# Mutations at a nanobody interface with a PTS EIIB domain

Target, a *Lacticaseibacillus* PTS EIIB type-3 domain-containing protein: MSKILLMCAGGMSTSILAKRMQQASKDLGREDVIVARPAADTRNRLLNEKPDVLLIGPQIRFMLSQIQSAAEGFDLPITVMPNHDYGTMNGEAIMALAIKLMTEPKNA

Starting nanobody, numbered sequentially: QVKLEESGGGSVQTGGSLRLTCAASGRSIRRYSMGWFRQAPGKEREFVSGINYNGSDTGYADSVKGRFTISRDNAKNTVDLQMNSLKPEDTAIYYCAAQLIVTLPTSPEDFKYWGQGTQVTVSS

Co-folded model of the target and the binder:
Amino acid sequence: MSKILLMCAGGMSTSILAKRMQQASKDLGREDVIVARPAADTRNRLLNEKPDVLLIGPQIRFMLSQIQSAAEGFDLPITVMPNHDYGTMNGEAIMALAIKLMTEPKNA
Amino acid sequence: QVKLEESGGGSVQTGGSLRLTCAASGRSIRRYSMGWFRQAPGKEREFVSGINYNGSDTGYADSVKGRFTISRDNAKNTVDLQMNSLKPEDTAIYYCAAQLIVTLPTSPEDFKYWGQGTQVTVSS
């Protein structure tokens, strides 16, 4: 079981994406937990949620400096979700991205 | 906070080579993607090369492809830029940059941490 934290602008699109990712996890025989949060108070979210990966919505790219400062010292992979996958709410693609980041290649 | 220090800059003649090293301290760069940027006088800072957190993906500006090679050593906490076949157009201040984002960098606006820069001068 892994925990995936989505940080987005909020609203219905984020809830839909999280739901589709949860279904994709289930379809792969996994029990991942997907939690979506607004990009407020990033440090408290990381401390409280203790996620294995942080995926940032492309709409809040302008907040990357704040998010990076807040995330210093946490040993987790962090990335911005691709515009296309986020814009189409492609839960399968974003779940695959999360899994790839959580299962880091040994020889890279 | 991660701190970045560039070294290896200097003056060379056209066709020469230089190797730039970015030494990181304060934090391991294992979760950071890294980039090299440069700025010539009167020009905007431009992307030169980038490398994702584990080195599996790299990118180069068209103007340096085939001449420059980026590499990283997470155990040494360093990123290198090997610059071959240098041209006067490569003359610039070169900056190392880091972001706490694991994927290949695409834009200078995403980078939070920057070195002080090292001068590269290529004479005719």

The site spans a helix, a strand and nearby loops. Binder CDR3 lies against target Gln68 and Glu72 and pairs with the backbone of target Ile78. Salt bridges join binder Arg30 and Arg31 to target Asp75, and binder Asp110 to target Arg61.

All structures and binding effects here are computed predictions, not experimental findings. Mutations refer to the binder, and each mutant is compared with the parent sequence, the best design so far.

## Ser107→Arg, Lys112→Arg

This mutant is predicted to be a greatly impaired binder. In the parent, Lys112 hydrogen-bonds to target Ser65 and Ser69, while Ser107 makes no lasting contact. The mutant cannot be placed reliably, leaving the cause unresolved.

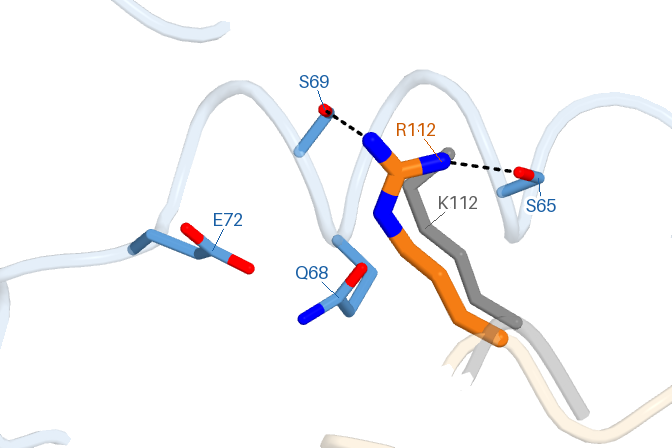
Lys112→Arg near target Ser65, Gln68 and Ser69, with the old side chain gray, the new orange and target residues blue. Each close-up shows one of several predicted models, with close polar atoms joined by dashes; the text goes by what most predictions agree on, which may be fewer bonds.

## Ser56→Asn, Leu100→Phe, Lys112→Arg

Predicted engagement wanes sharply. Ser56 is outside the interface, but Leu100 nestles against target Gln68, Ala71, Glu72 and Ile78. Phenylalanine might crowd them, although no dependable complex emerges and Arg112 is again present.

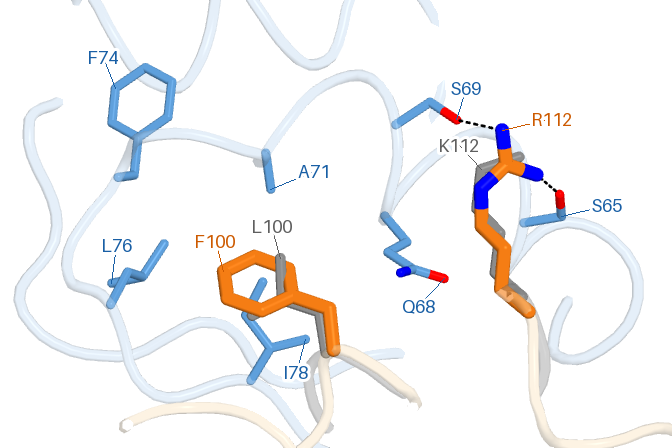
Leu100→Phe and Lys112→Arg near target Ser65, Gln68, Ala71 and Ile78.

## Arg27→Lys, Val102→Ile, Tyr113→Glu

Predicted binding falls steeply, and the binder's position becomes uncertain. Arg27 is peripheral, Val102 pairs with the backbone of target Ile78, and Tyr113 hydrogen-bonds to target Glu72. Glutamate at 113 could repel that acid, but its effect is not isolated.

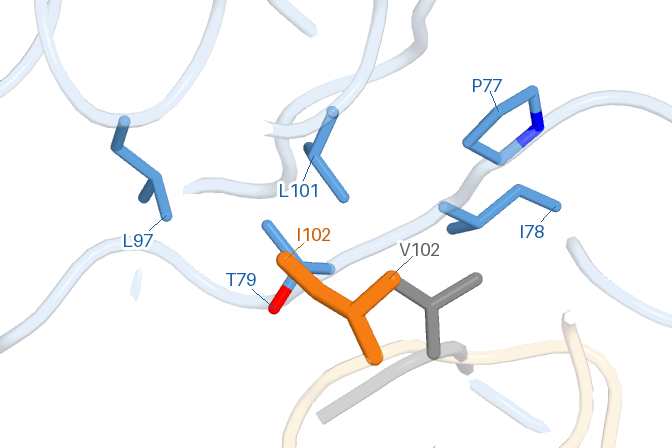
Val102→Ile near target Pro77, Ile78 and Leu101.

## Gln99→Met, Ser107→Arg

The modeled complex suggests tighter binding, and this mutant becomes the parent sequence. Met99, like glutamine, only grazes target Gln68. Arg107 newly rests against target Arg61, where contact between side chains may offset their like charges, though neither mutation is tested alone.

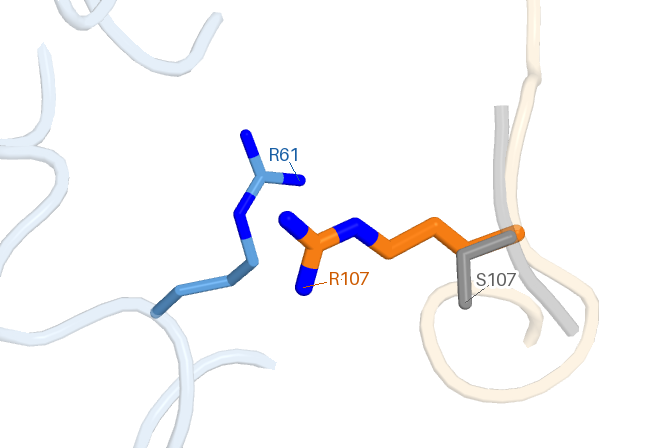
Ser107→Arg beside target Arg61.

## Tyr53→Glu, Tyr113→Asp

This binder is expected to engage far less tightly than the parent and has no credible docking arrangement. Tyr53 and Tyr113 hydrogen-bond to target Glu104 and Glu72, respectively. Each replacement removes a donor and probably sets acid against acid.

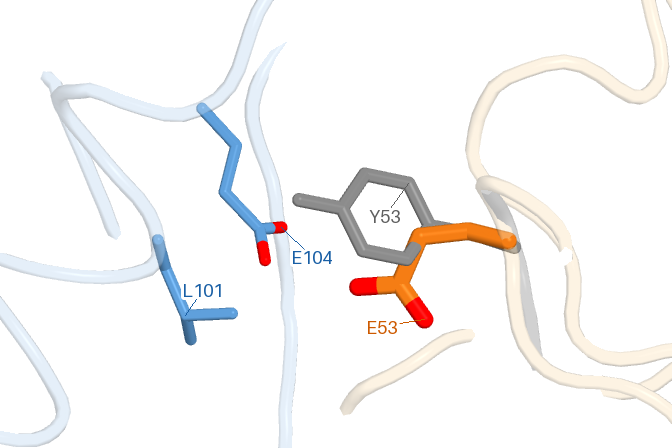
Tyr53→Glu, laid onto the parent's pose, near target Leu101 and Glu104.

## Asp110→Glu, Lys112→Arg

The prediction is a severely impaired binder. Glu110 keeps the salt bridge to target Arg61 but leaves target Leu64. Arg112 hydrogen-bonds to target Ser69 but loses lysine's bond to Ser65. Every Arg112 mutant so far fares badly, suggesting that lysine's smaller head fits these serines better.

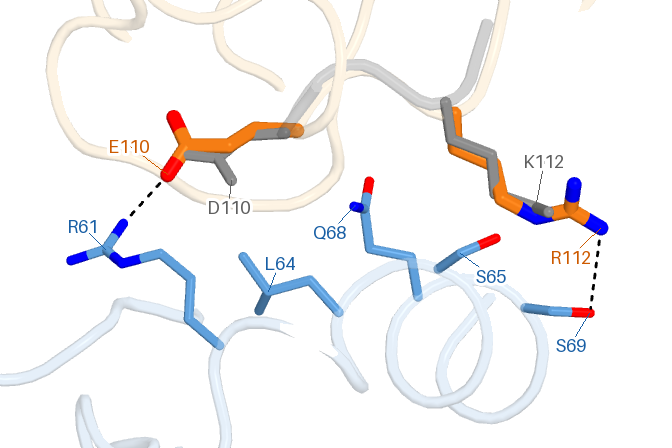
Asp110→Glu and Lys112→Arg near target Arg61, Leu64, Ser65 and Ser69.

## Arg31→Ala, Lys112→Thr

Modeled engagement drops heavily, with no trustworthy placement. Alanine cannot reproduce Arg31's salt bridge to target Asp75, and threonine is probably too short to span the target serines that Lys112 reaches.

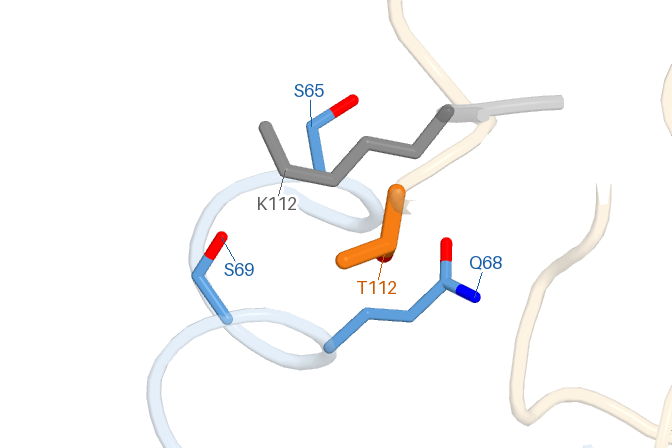
Lys112→Thr near target Ser65, Gln68 and Ser69.

## Arg30→Ser, Pro105→Ser, Asp110→Glu

Predicted binding goes up, and all three mutations carry forward. Ser30 gives up a salt bridge to target Asp75 but may relieve repulsion from target Lys106. Position 105 stays clear of the target, and Glu110 retains the bridge to target Arg61. Glutamate is thus tolerated, further implicating Arg112 in the earlier pairing.

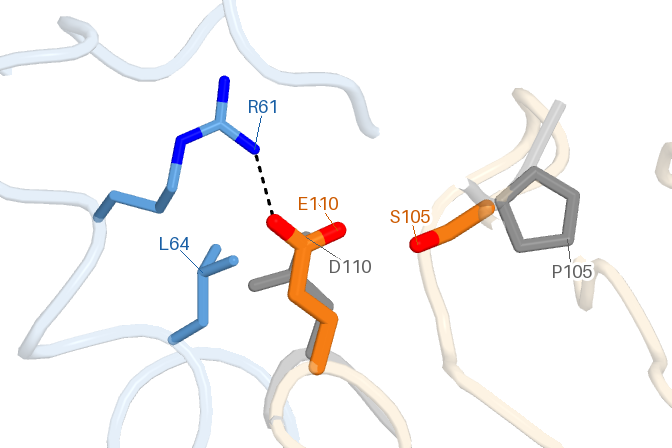
Asp110→Glu and Pro105→Ser, with target Arg61 and Leu64.

## Arg31→Lys, Gly55→Asn

The model suggests much looser binding. Lys31 preserves the salt bridge to target Asp75 but loses arginine's contacts with target Leu76, Pro77 and Lys106, so charge alone may be insufficient. Asn55 makes no stable contact, and neighboring binder Asn54 loses its hold on target Pro105 and Lys106.

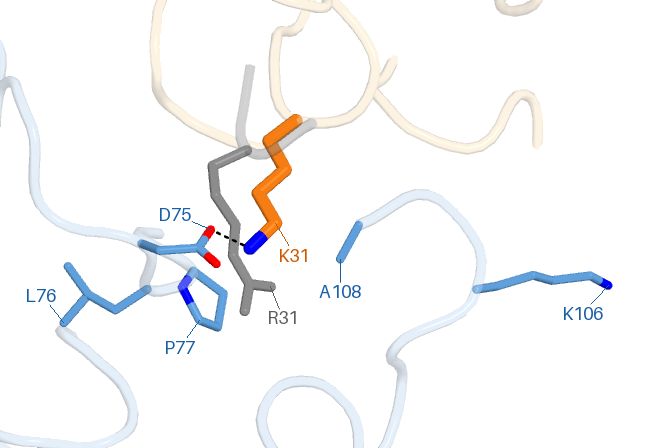
Arg31→Lys near target Asp75, Leu76, Pro77 and Lys106.

## Tyr53→Asn, Ile101→Thr, Tyr113→Phe

This binder is predicted to engage less tightly than the parent. Asn53 no longer reaches target Glu104. The smaller, polar Thr101 keeps target Ile78 but loses Leu64 and Thr79. Phe113 still touches target Glu72 but lacks the hydroxyl to bond with it. Any of these losses could contribute.

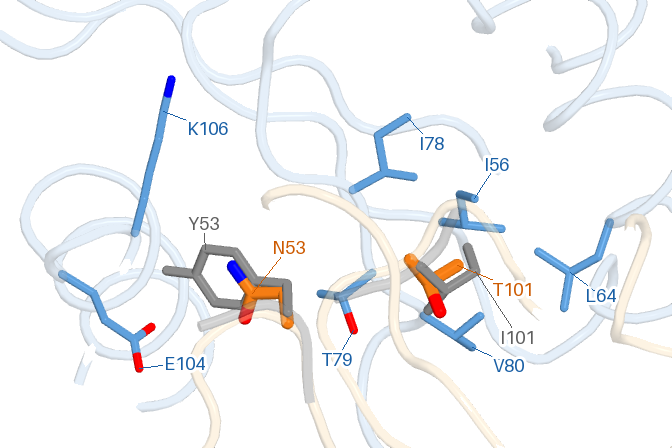
Ile101→Thr and Tyr53→Asn near target Leu64, Ile78, Thr79 and Glu104.

## Tyr53→Arg, Ile101→Tyr

The computed result is a much poorer binder. Arg53 only skims target Glu104, forming no salt bridge to replace tyrosine's hydrogen bond. Tyr101 keeps isoleucine's contacts and adds target Val80, but binder Arg31 separates from target Leu76, Pro77 and Lys106, suggesting a shifted fit.

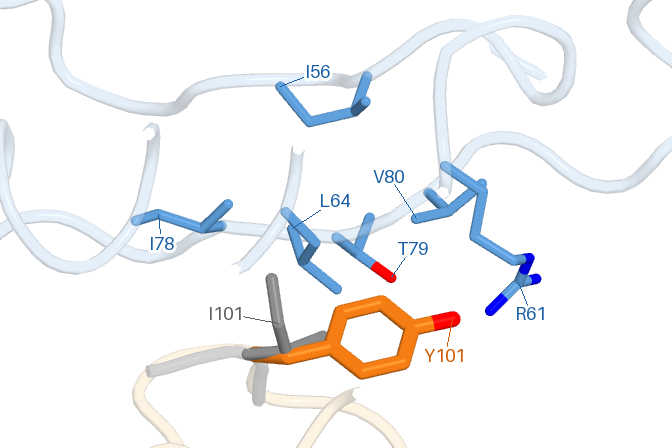
Ile101→Tyr near target Leu64, Ile78, Thr79 and Val80.

## Asn54→Asp, Glu110→Tyr

Expected engagement weakens greatly. Asp54 forms a salt bridge with target Lys100 but abandons asparagine's contacts along target Glu104 to Ala108. Tyr110 meets target Leu64 and Gln68, yet lacks the charge to pair with target Arg61. The new contacts apparently do not compensate.

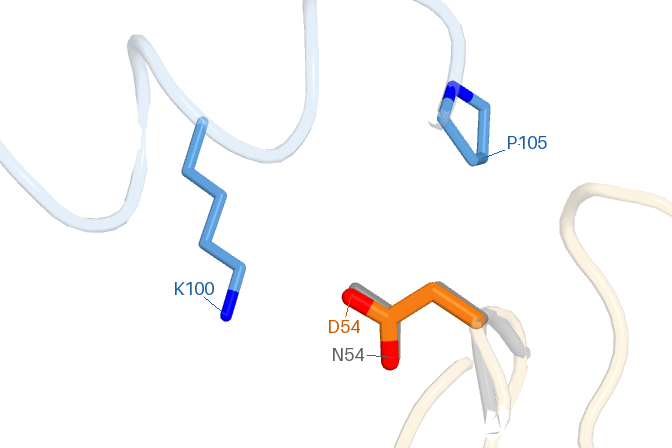
Asn54→Asp near target Lys100 and Pro105, with the parent laid onto the mutant's pose.

## Tyr53→Arg, Ile101→Trp

Predicted binding declines drastically, and no convincing complex forms. Tryptophan may be too bulky for isoleucine's place against target Leu64, Ile78 and Thr79. However, both aromatic replacements at 101 come with Arg53, so their own cost is unknown.

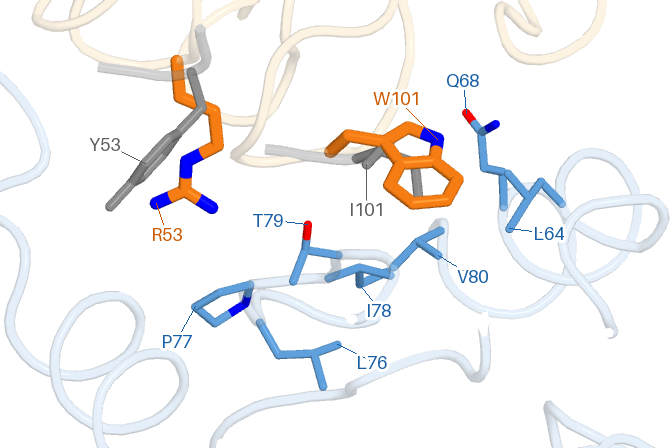
Ile101→Trp and Tyr53→Arg, with target Leu64, Pro77, Ile78 and Thr79.

## Tyr32→Ala, Thr103→Ile

The modeled complex indicates tighter binding, making this mutant the parent sequence. Ile103 trades a hydrogen bond to target Thr79 for hydrophobic contact with target Val80. Ala32 removes a ring that only brushes target Glu72, and may let CDR1 settle: binder Arg27 and Arg31 gain hydrogen bonds to the target backbone. Either mutation could account for the gain.

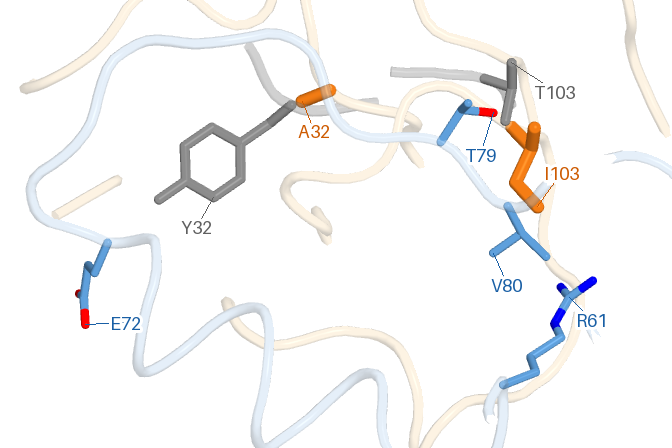
Thr103→Ile and Tyr32→Ala near target Glu72, Thr79 and Val80.

## Tyr53→Trp, Arg107→Glu

This binder is expected to hold the target less tightly than the parent. Trp53 still lies against target Leu101 and Glu104 but loses the hydrogen bond to Glu104. Glu107 loses contact with target Arg61, despite offering the opposite charge.

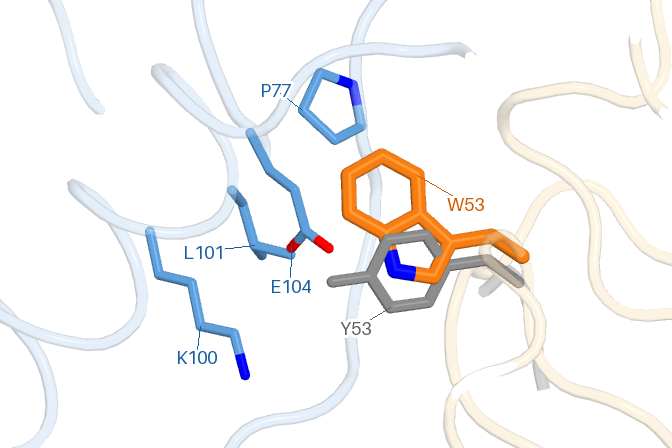
Tyr53→Trp near target Leu101 and Glu104.

## Tyr53→Leu, Ile103→Ala

The predicted binder is substantially impaired. Leu53 loses target Leu101 and the hydrogen bond to Glu104, while Ala103 no longer reaches target Val80. Both smaller side chains probably leave nonpolar surface uncovered.

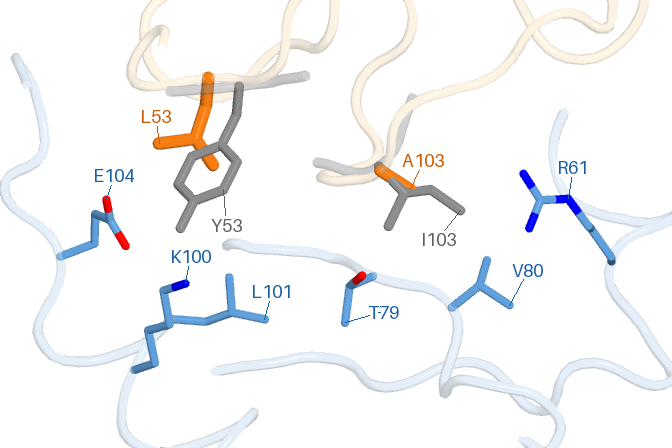
Tyr53→Leu and Ile103→Ala near target Val80, Leu101 and Glu104.

## The best design and what the target favors

The best design carries Arg30→Ser, Tyr32→Ala, Gln99→Met, Thr103→Ile, Pro105→Ser, Ser107→Arg and Asp110→Glu. It is predicted to bind far better than the starting nanobody, with a confidently modeled interface.

Final sequence: QVKLEESGGGSVQTGGSLRLTCAASGRSISRASMGWFRQAPGKEREFVSGINYNGSDTGYADSVKGRFTISRDNAKNTVDLQMNSLKPEDTAIYYCAAMLIVILSTRPEEFKYWGQGTQVTVSS

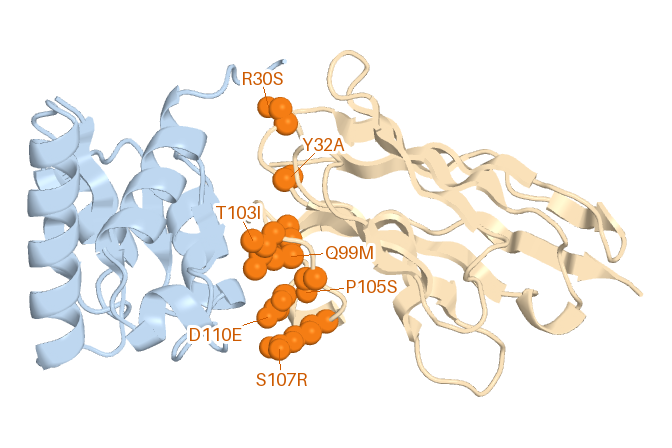
The final complex, with target pale blue, binder pale orange and side chains differing from the start as orange spheres.

Because mutations come in groups, preferences at single positions are inferences. The predictions favor an aliphatic CDR3 core: binder Leu100 bonding through its backbone to target Gln68, and Ile101, Val102 and Ile103 along the target strand from Ile78 to Val80.

Around that core, they favor binder tyrosines at 53 and 113, each offering a ring and a hydroxyl to a target glutamate. They also favor binder Arg31 against target Asp75, Lys112 at target Ser69, and an acid at 110 with Arg107 beside target Arg61. Small side chains suffice at binder positions 30 and 32.

The predictions argue against acids facing target Glu72 or Glu104, shrinking binder positions 101 or 103, and replacing binder Tyr53. Even swapping lysine and arginine at binder positions 31 or 112 appears unfavorable, suggesting that shape matters alongside charge.